Client: The target is a Fido domain-containing protein from Acidimicrobiia: MPTREVIYLELDDVLAIACEVLQLETDEILRVTDLGLADSAVARPRAGFGDEEFYPTIEAKAASLLFGLARNHAFIDGNKRIAVLATLQYLNSNGLDLDLAPVADAFRTVIRVASGDLPLEELTAWIRGRLRTLGSS

The starting binder is this nanobody: DVQLVESGGGLVQAGGSLRLSCAASGFTDWDDASYWGRQAPGKGREWVSGITEDDGFKAYAKSVKGRFTISRDNAKNTLYLQMNNLKPEDTALYYCARQFEYGDDELYWGQGTQVTVSS

Structure prediction before any mutation:
Amino acid sequence: MPTREVIYLELDDVLAIACEVLQLETDEILRVTDLGLADSAVARPRAGFGDEEFYPTIEAKAASLLFGLARNHAFIDGNKRIAVLATLQYLNSNGLDLDLAPVADAFRTVIRVASGDLPLEELTAWIRGRLRTLGSS
Amino acid sequence: DVQLVESGGGLVQAGGSLRLSCAASGFTDWDDASYWGRQAPGKGREWVSGITEDDGFKAYAKSVKGRFTISRDNAKNTLYLQMNNLKPEDTALYYCARQFEYGDDELYWGQGTQVTVSS
Repeated sequence: MPTREVIYLELDDVLAIACEVLQLETDEILRVTDLGLADSAVARPRAGFGDEEFYPTIEAKAASLLFGLARNHAFIDGNKRIAVLATLQYLNSNGLDLDLAPVADAFRTVIRVASGDLPLEELTAWIRGRLRTLGSS
Repeated sequence: DVQLVESGGGLVQAGGSLRLSCAASGFTDWDDASYWGRQAPGKGREWVSGITEDDGFKAYAKSVKGRFTISRDNAKNTLYLQMNNLKPEDTALYYCARQFEYGDDELYWGQGTQVTVSS
């Protein structure tokens, strides 16, 4: 029962999301994606040194994943949508859900992340306020 | 060629302060994080502090938390470590390092600057 330790996405998880978003086959996505940038964004939630983490809380880890994927342009298209879907998958794997209602506010928030108008600390707070327990609480 | 040059080390009495600098030159790639490490004589290298480059998140080893502050000046491409309330156990060769991508072990290290804290 892995509910007490953080479960992280791997690069392959994000590539599968990208395949769905872009309607591309695996070999196509591998050819057109900056894999170094995608891998960096996927690794960011556990970044740190020794026993110290830059992003020690689940909401900070989720924010760092969204922030990296939405901003670093690893994919030829759909970076914001891939970032949101990856973040939802990350949170769902950890027994959590993210309340995106109202959708217009979530959309605007992600646009601000992508354009550099929303600092990571503010994104973390936004996620914190919208976290739910997945399923029955 | 990428070069990292640490400076600001020296001899200081316990309780004193020093500010270390790490100037980067020839740097053409965006990096994800920067770090300070140190190595005391006869000991292995240990991490001291780190900072994320794009949003400035900071982390500190427990032994220096509250006494040391990491910062950077992007206009000067320079990383800093403000060290206050120095103790003899802080005596070490201090190195800066740059991490190109999160998750990679590809760190580029400087040559170090000596800090010696006398009791």

Consultant: All structures and binding effects here are computed, not measured in a laboratory.

Client: Numbering each chain sequentially, the first trial makes binder swaps K58T and E101F. Lys58 grazes target Phe54, and Glu101 rests against target Gly36. What happens?

Consultant: The pair is predicted to be very harmful. No reliable pose emerges, so contacts cannot explain why. The start remains the working design.

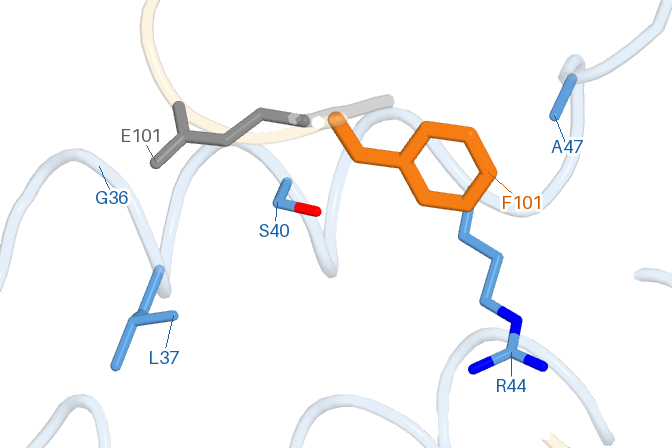
E101F is overlaid on the earlier pose near target Gly36 and Ser40, with the old side chain gray, the new orange and the target blue. In every panel, a dashed line is a polar contact in that particular model; the text counts only contacts that most of the models share.

Client: What about Y35M with Y102E? Tyr35 contacts target Phe49 and Phe54, while Tyr102 lies against target Ser40, Ala43, Arg44 and Ala47.

Consultant: This scores far below the start, with no dependable pose. Losing aromatic packing may be responsible, at either position or both.

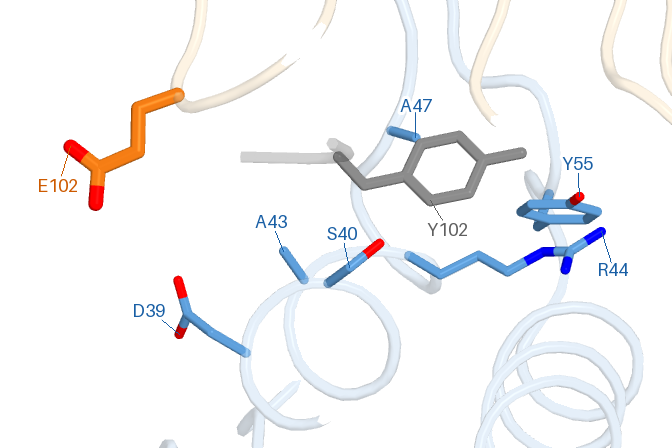
Y102E is overlaid on the earlier pose near target Ser40, Ala43 and Arg44.

Client: And Y102F alone, on that same patch?

Consultant: It is expected to enhance affinity and joins the working design. Phe102 keeps those contacts, and its backbone hydrogen-bonds to target Ser40. The partly nonpolar patch may prefer a ring without a hydroxyl.

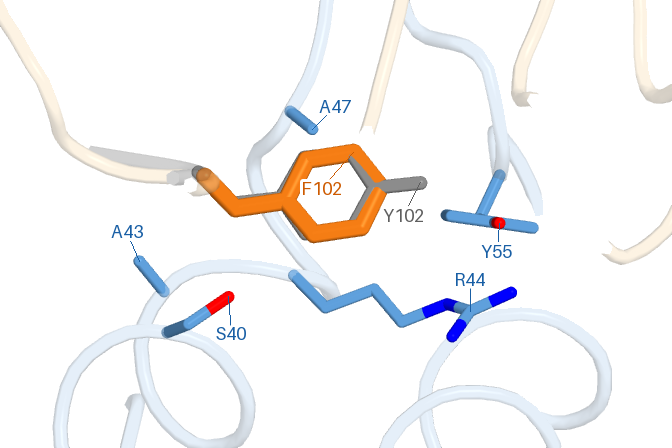
Y102F is shown with target Ser40, Ala43, Arg44 and Ala47.

Client: Next are D54E and A59R. Asp54 forms a salt bridge with target Arg44, and Ala59 touches target Phe49 and Phe54.

Consultant: Together they are predicted to destabilize the complex and are dropped. Yet Glu54 pairs with target Arg44 and Arg71, and Arg59 hydrogen-bonds to the backbone of target Glu53 and Phe54. These added contacts don't explain the loss.

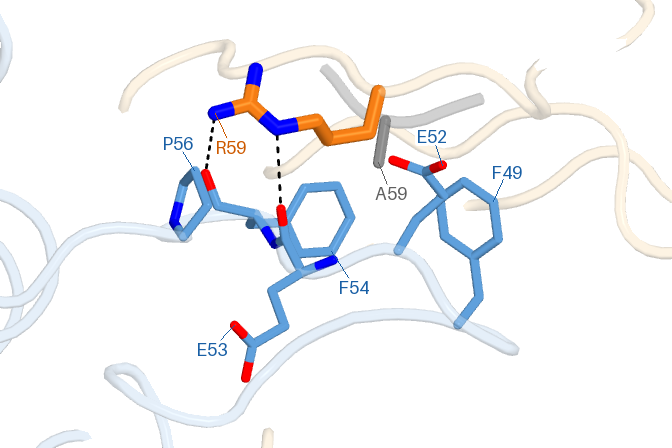
A59R is shown with target Phe49, Glu53 and Phe54.

Client: How about E101F, F102S and G103N? Phe102 covers the target's Ser40 to Ala47 patch, while Glu101 skims target Gly36 and Ser40, and Gly103 skims target Ala43.

Consultant: The trio scores far below the working design. Phe101 takes over the patch, leaving Ser102 and Asn103 with only glancing contacts. A ring at 101 apparently cannot replace one at 102 in this combination.

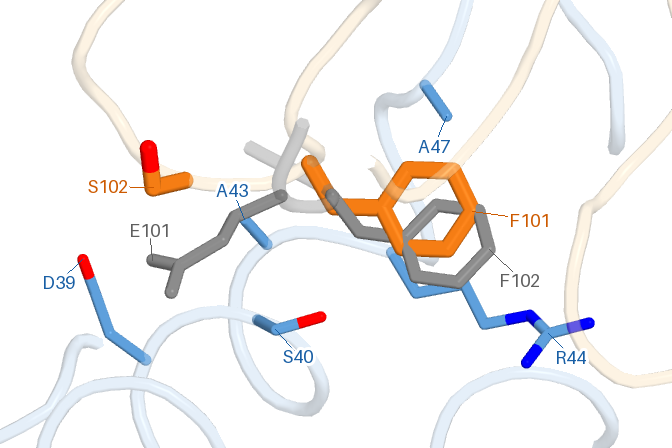
F102S and E101F appear near target Ser40 and Arg44, with the old binder overlaid on the new pose.

Client: What do T52V and E101N do? Thr52 sits against target Phe54, and Glu101 still only skims the target helix.

Consultant: They are predicted to be very helpful, and both are kept. Val52 retains the contact, while Asn101 meets target Ser40 and hydrogen-bonds to the backbone of target Gly36. The gain could reflect that bond, a greasier partner for the target's ring, or both.

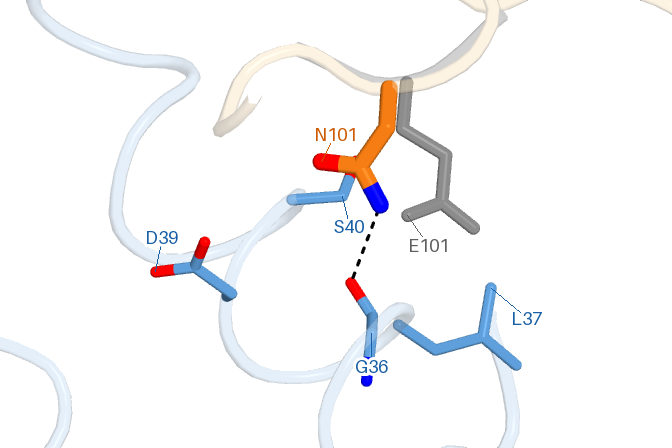
E101N is shown with target Gly36 and Ser40.

Client: Then come F57A, K58T and E106N. Phe57 contacts target Tyr55, Leu120 and Glu121, Lys58 grazes target Phe54, and Glu106 has no lasting partner.

Consultant: These are predicted to stabilize the complex and carry forward. Ala57 keeps only target Tyr55, Thr58 still grazes, and Asn106 stays unengaged. The contacts offer no clear reason, and no single swap can take credit.

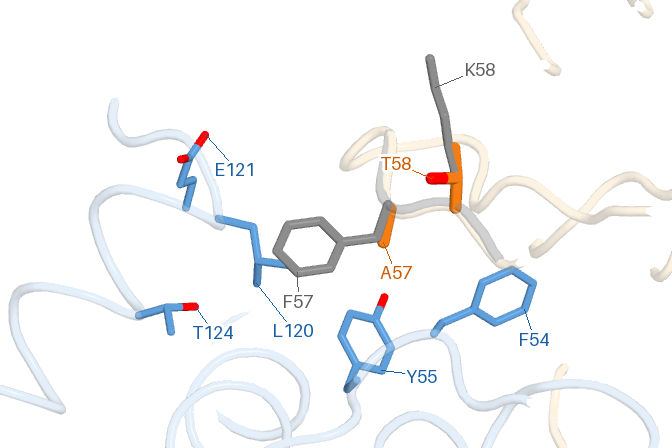
F57A and K58T are shown with target Phe54, Tyr55 and Leu120.

Client: What of G50M with D55G? Gly50 brushes target Phe49 and Phe54. Asp55 now pairs with target Arg44, hydrogen-bonds to target Tyr55 and touches target Phe67 and Leu120.

Consultant: They are expected to reduce affinity sharply. Met50 reaches target Phe54, but Gly55 loses the polar bonds, and binder Ala33, Ala57 and Ala59 each lose packing. The missing carboxylate, crowding by methionine, or both may be responsible.

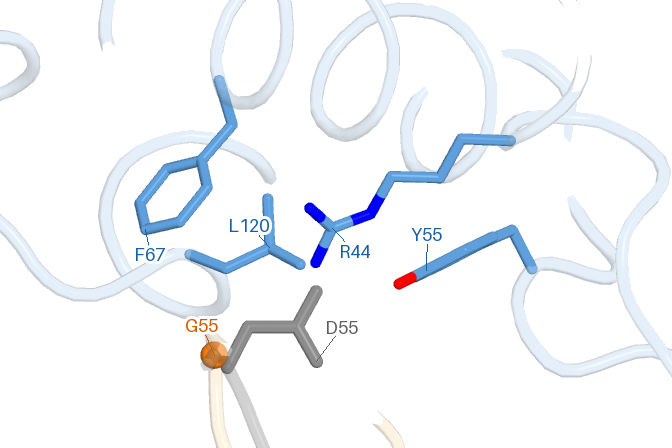
D55G is shown with target Arg44, Tyr55, Phe67 and Leu120.

Client: And A57Y with A59W? Ala57 touches target Tyr55, and Ala59 touches target Phe49 and Phe54.

Consultant: The result scores far below the working design. Tyr57 shifts to target Phe54, and Trp59 lies against target Phe49 and Glu52. Binder Lys65 loses its salt bridge to that glutamate, suggesting that two large rings disturb the fit along this loop.

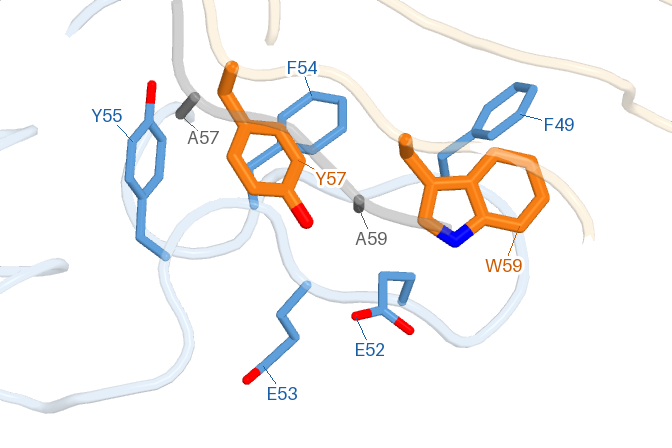
A59W and A57Y are shown with target Phe49, Glu52 and Phe54.

Client: Y35F removes the hydroxyl from the ring against target Phe49 and Phe54. Does that matter?

Consultant: It is predicted to be harmless, without a gain, so Tyr35 stays. Phe35 keeps both contacts, suggesting that the ring does the work.

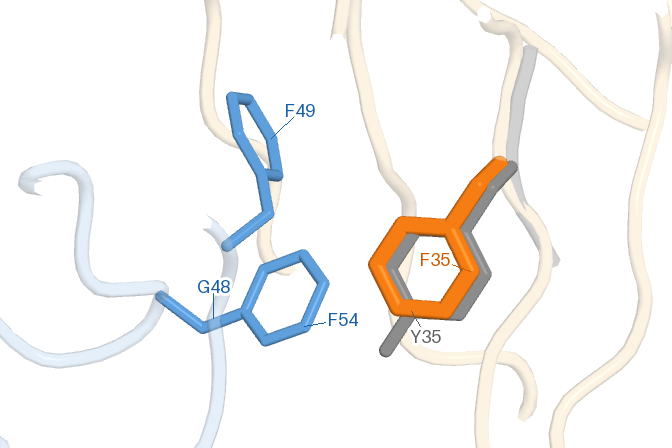
Y35F is shown with target Gly48, Phe49 and Phe54.

Client: Next are I51H, A57D and F102W. Ile51 brushes target Phe54, Ala57 meets target Tyr55, and Phe102 occupies its patch around target Ala43.

Consultant: This set is predicted to be very harmful. Without a trustworthy pose, the contacts cannot show which swap is responsible.

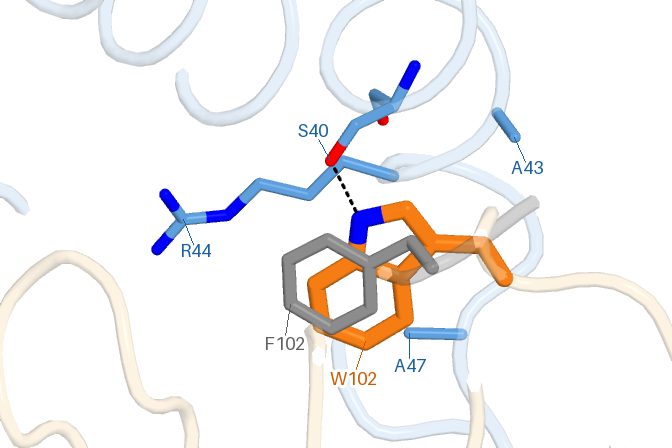
F102W is shown with target Ser40, Ala43, Arg44 and Ala47.

Client: How do Y35W and D54W fare? Tyr35 contacts target Phe49 and Phe54, and Asp54 pairs with target Arg44.

Consultant: They are predicted to destabilize the complex greatly. Trp35 adds target Gly48, while Trp54 trades the salt bridge for contact with target Phe67 and Arg71. Binder Ala33, Ala59 and Phe102 lose some packing, so both bulk and lost charge may matter.

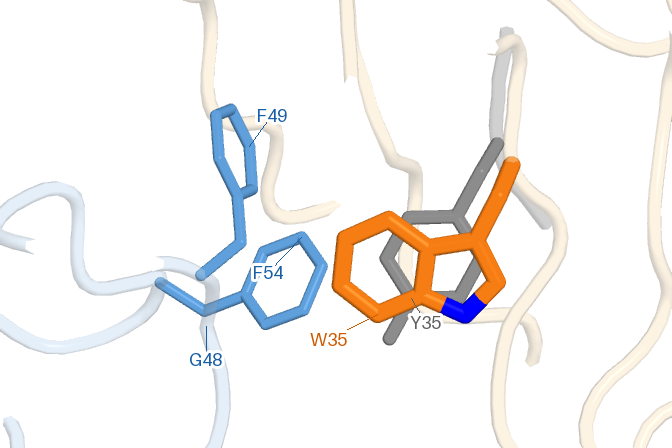
Y35W is shown with target Gly48, Phe49 and Phe54.

Client: What about D32L, V52I and F102Y? Asp32 hydrogen-bonds to target Ser40, Val52 touches target Phe54, and Phe102 covers its usual patch.

Consultant: They score far below the working design. Ile52 and Tyr102 keep their partners, but Leu32 cannot make the hydrogen bond, and Asn101 loses its own to target Gly36. Those losses may add to the cost of restoring tyrosine.

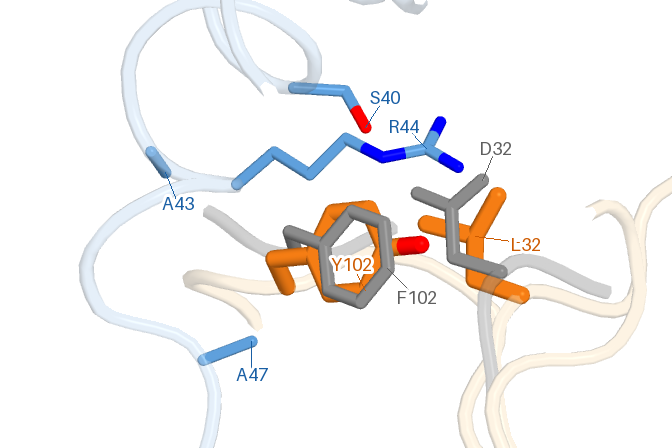
F102Y and D32L are shown with target Ser40, Ala43 and Arg44.

Client: And G103N alone? Gly103 only skims target Asp39, Ser40 and Ala43.

Consultant: Predicted affinity is essentially unchanged, so glycine stays. Asn103 hydrogen-bonds to target Asp39 and touches target Ala43, perhaps merely replacing bonds to water.

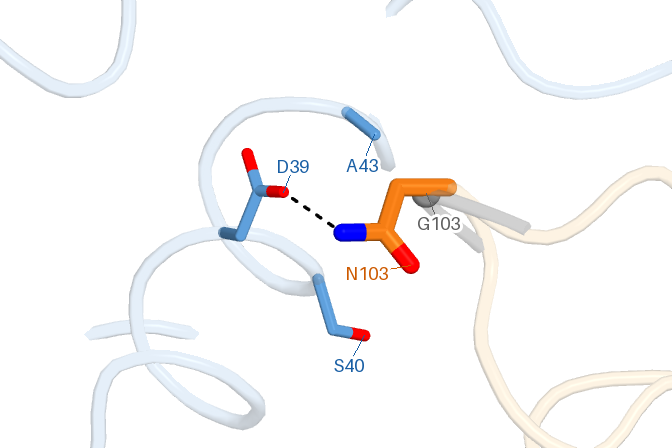
G103N is shown with target Asp39, Ser40 and Ala43.

Client: What happens with V52I and F102N? Val52 meets target Phe54, and Phe102 spans the target's Ser40 to Ala47 patch.

Consultant: The pair is expected to reduce affinity greatly. Ile52 keeps its contact, but Asn102 only grazes target Gly36, and binder Asp32 and Asn101 lose their hydrogen bonds. The ring probably helps seat those residues, although isoleucine may contribute to the loss.

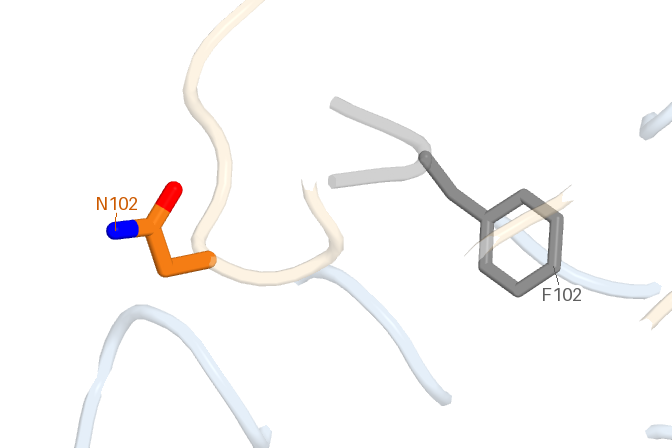
F102N is shown with the old binder overlaid on the new pose.

Client: D55L replaces the aspartate bonded to target Arg44 and Tyr55. How does it compare?

Consultant: It is predicted to be very harmful. Leu55 still rests against target Tyr55, Phe67 and Leu120, but the salt bridge and hydrogen bond vanish, and binder Ala33 loses target Phe54. This lone swap suggests that packing cannot substitute for the carboxylate.

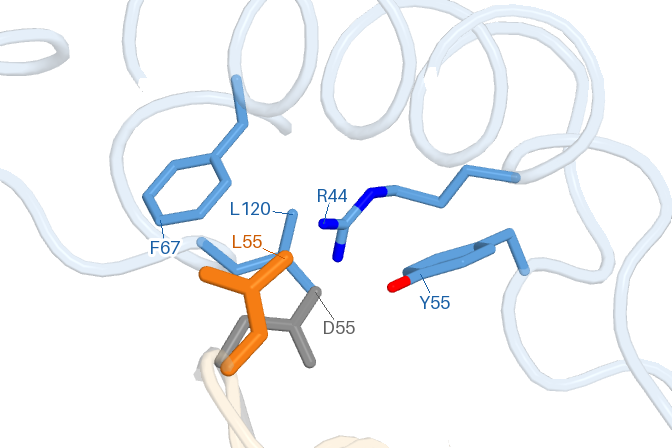
D55L is shown with target Arg44, Tyr55, Phe67 and Leu120.

Client: And A59I with G103S? Ala59 touches target Phe49 and Phe54, while Gly103 skims the helix around target Asp39.

Consultant: They score about level with the working design and are not adopted. Ile59 adds target Gly48, Glu52 and Glu53, and Ser103 hydrogen-bonds to target Asp39. Both seem to fit without net benefit.

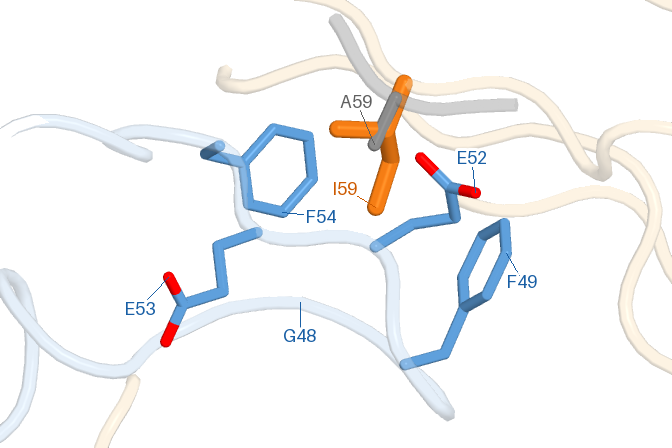
A59I is shown with target Phe49, Glu52 and Phe54.

Client: Which design is best overall?

Consultant: The one carrying T52V, F57A, K58T, E101N, Y102F and E106N scores far above the start and has a confidently predicted interface: DVQLVESGGGLVQAGGSLRLSCAASGFTDWDDASYWGRQAPGKGREWVSGIVEDDGATAYAKSVKGRFTISRDNAKNTLYLQMNNLKPEDTALYYCARQFNFGDDNLYWGQGTQVTVSS

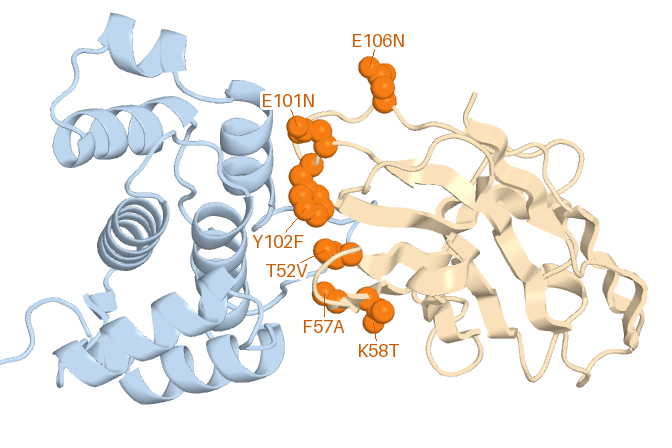
The final complex shows the target in pale blue and the binder in pale orange, with changed side chains as orange spheres.

Client: So what does this target want from a binder?

Consultant: The predictions favor phenylalanine at binder position 102, against target Ser40, Ala43, Arg44 and Ala47. Nearby, short polar side chains, Asp32 and Asn101, hydrogen-bond to the target helix. Binder Asp54 and Asp55 supply negative charge for target Arg44, with the clearest evidence at 55.

For the target loop bearing Phe49 and Phe54, they favor tyrosine or phenylalanine at binder position 35, alongside Trp47 and compact nonpolar residues at 33, 52 and 59. Binder Ala57 meets target Tyr55, while binder Lys62 and Lys65 pair with target Glu52.

They argue against removing the charge at binder position 55 or replacing Phe102. Bulky swaps around the target loop also look risky, though that evidence comes only from combinations. Extra contacts alone, as at binder position 103, need not improve predicted affinity.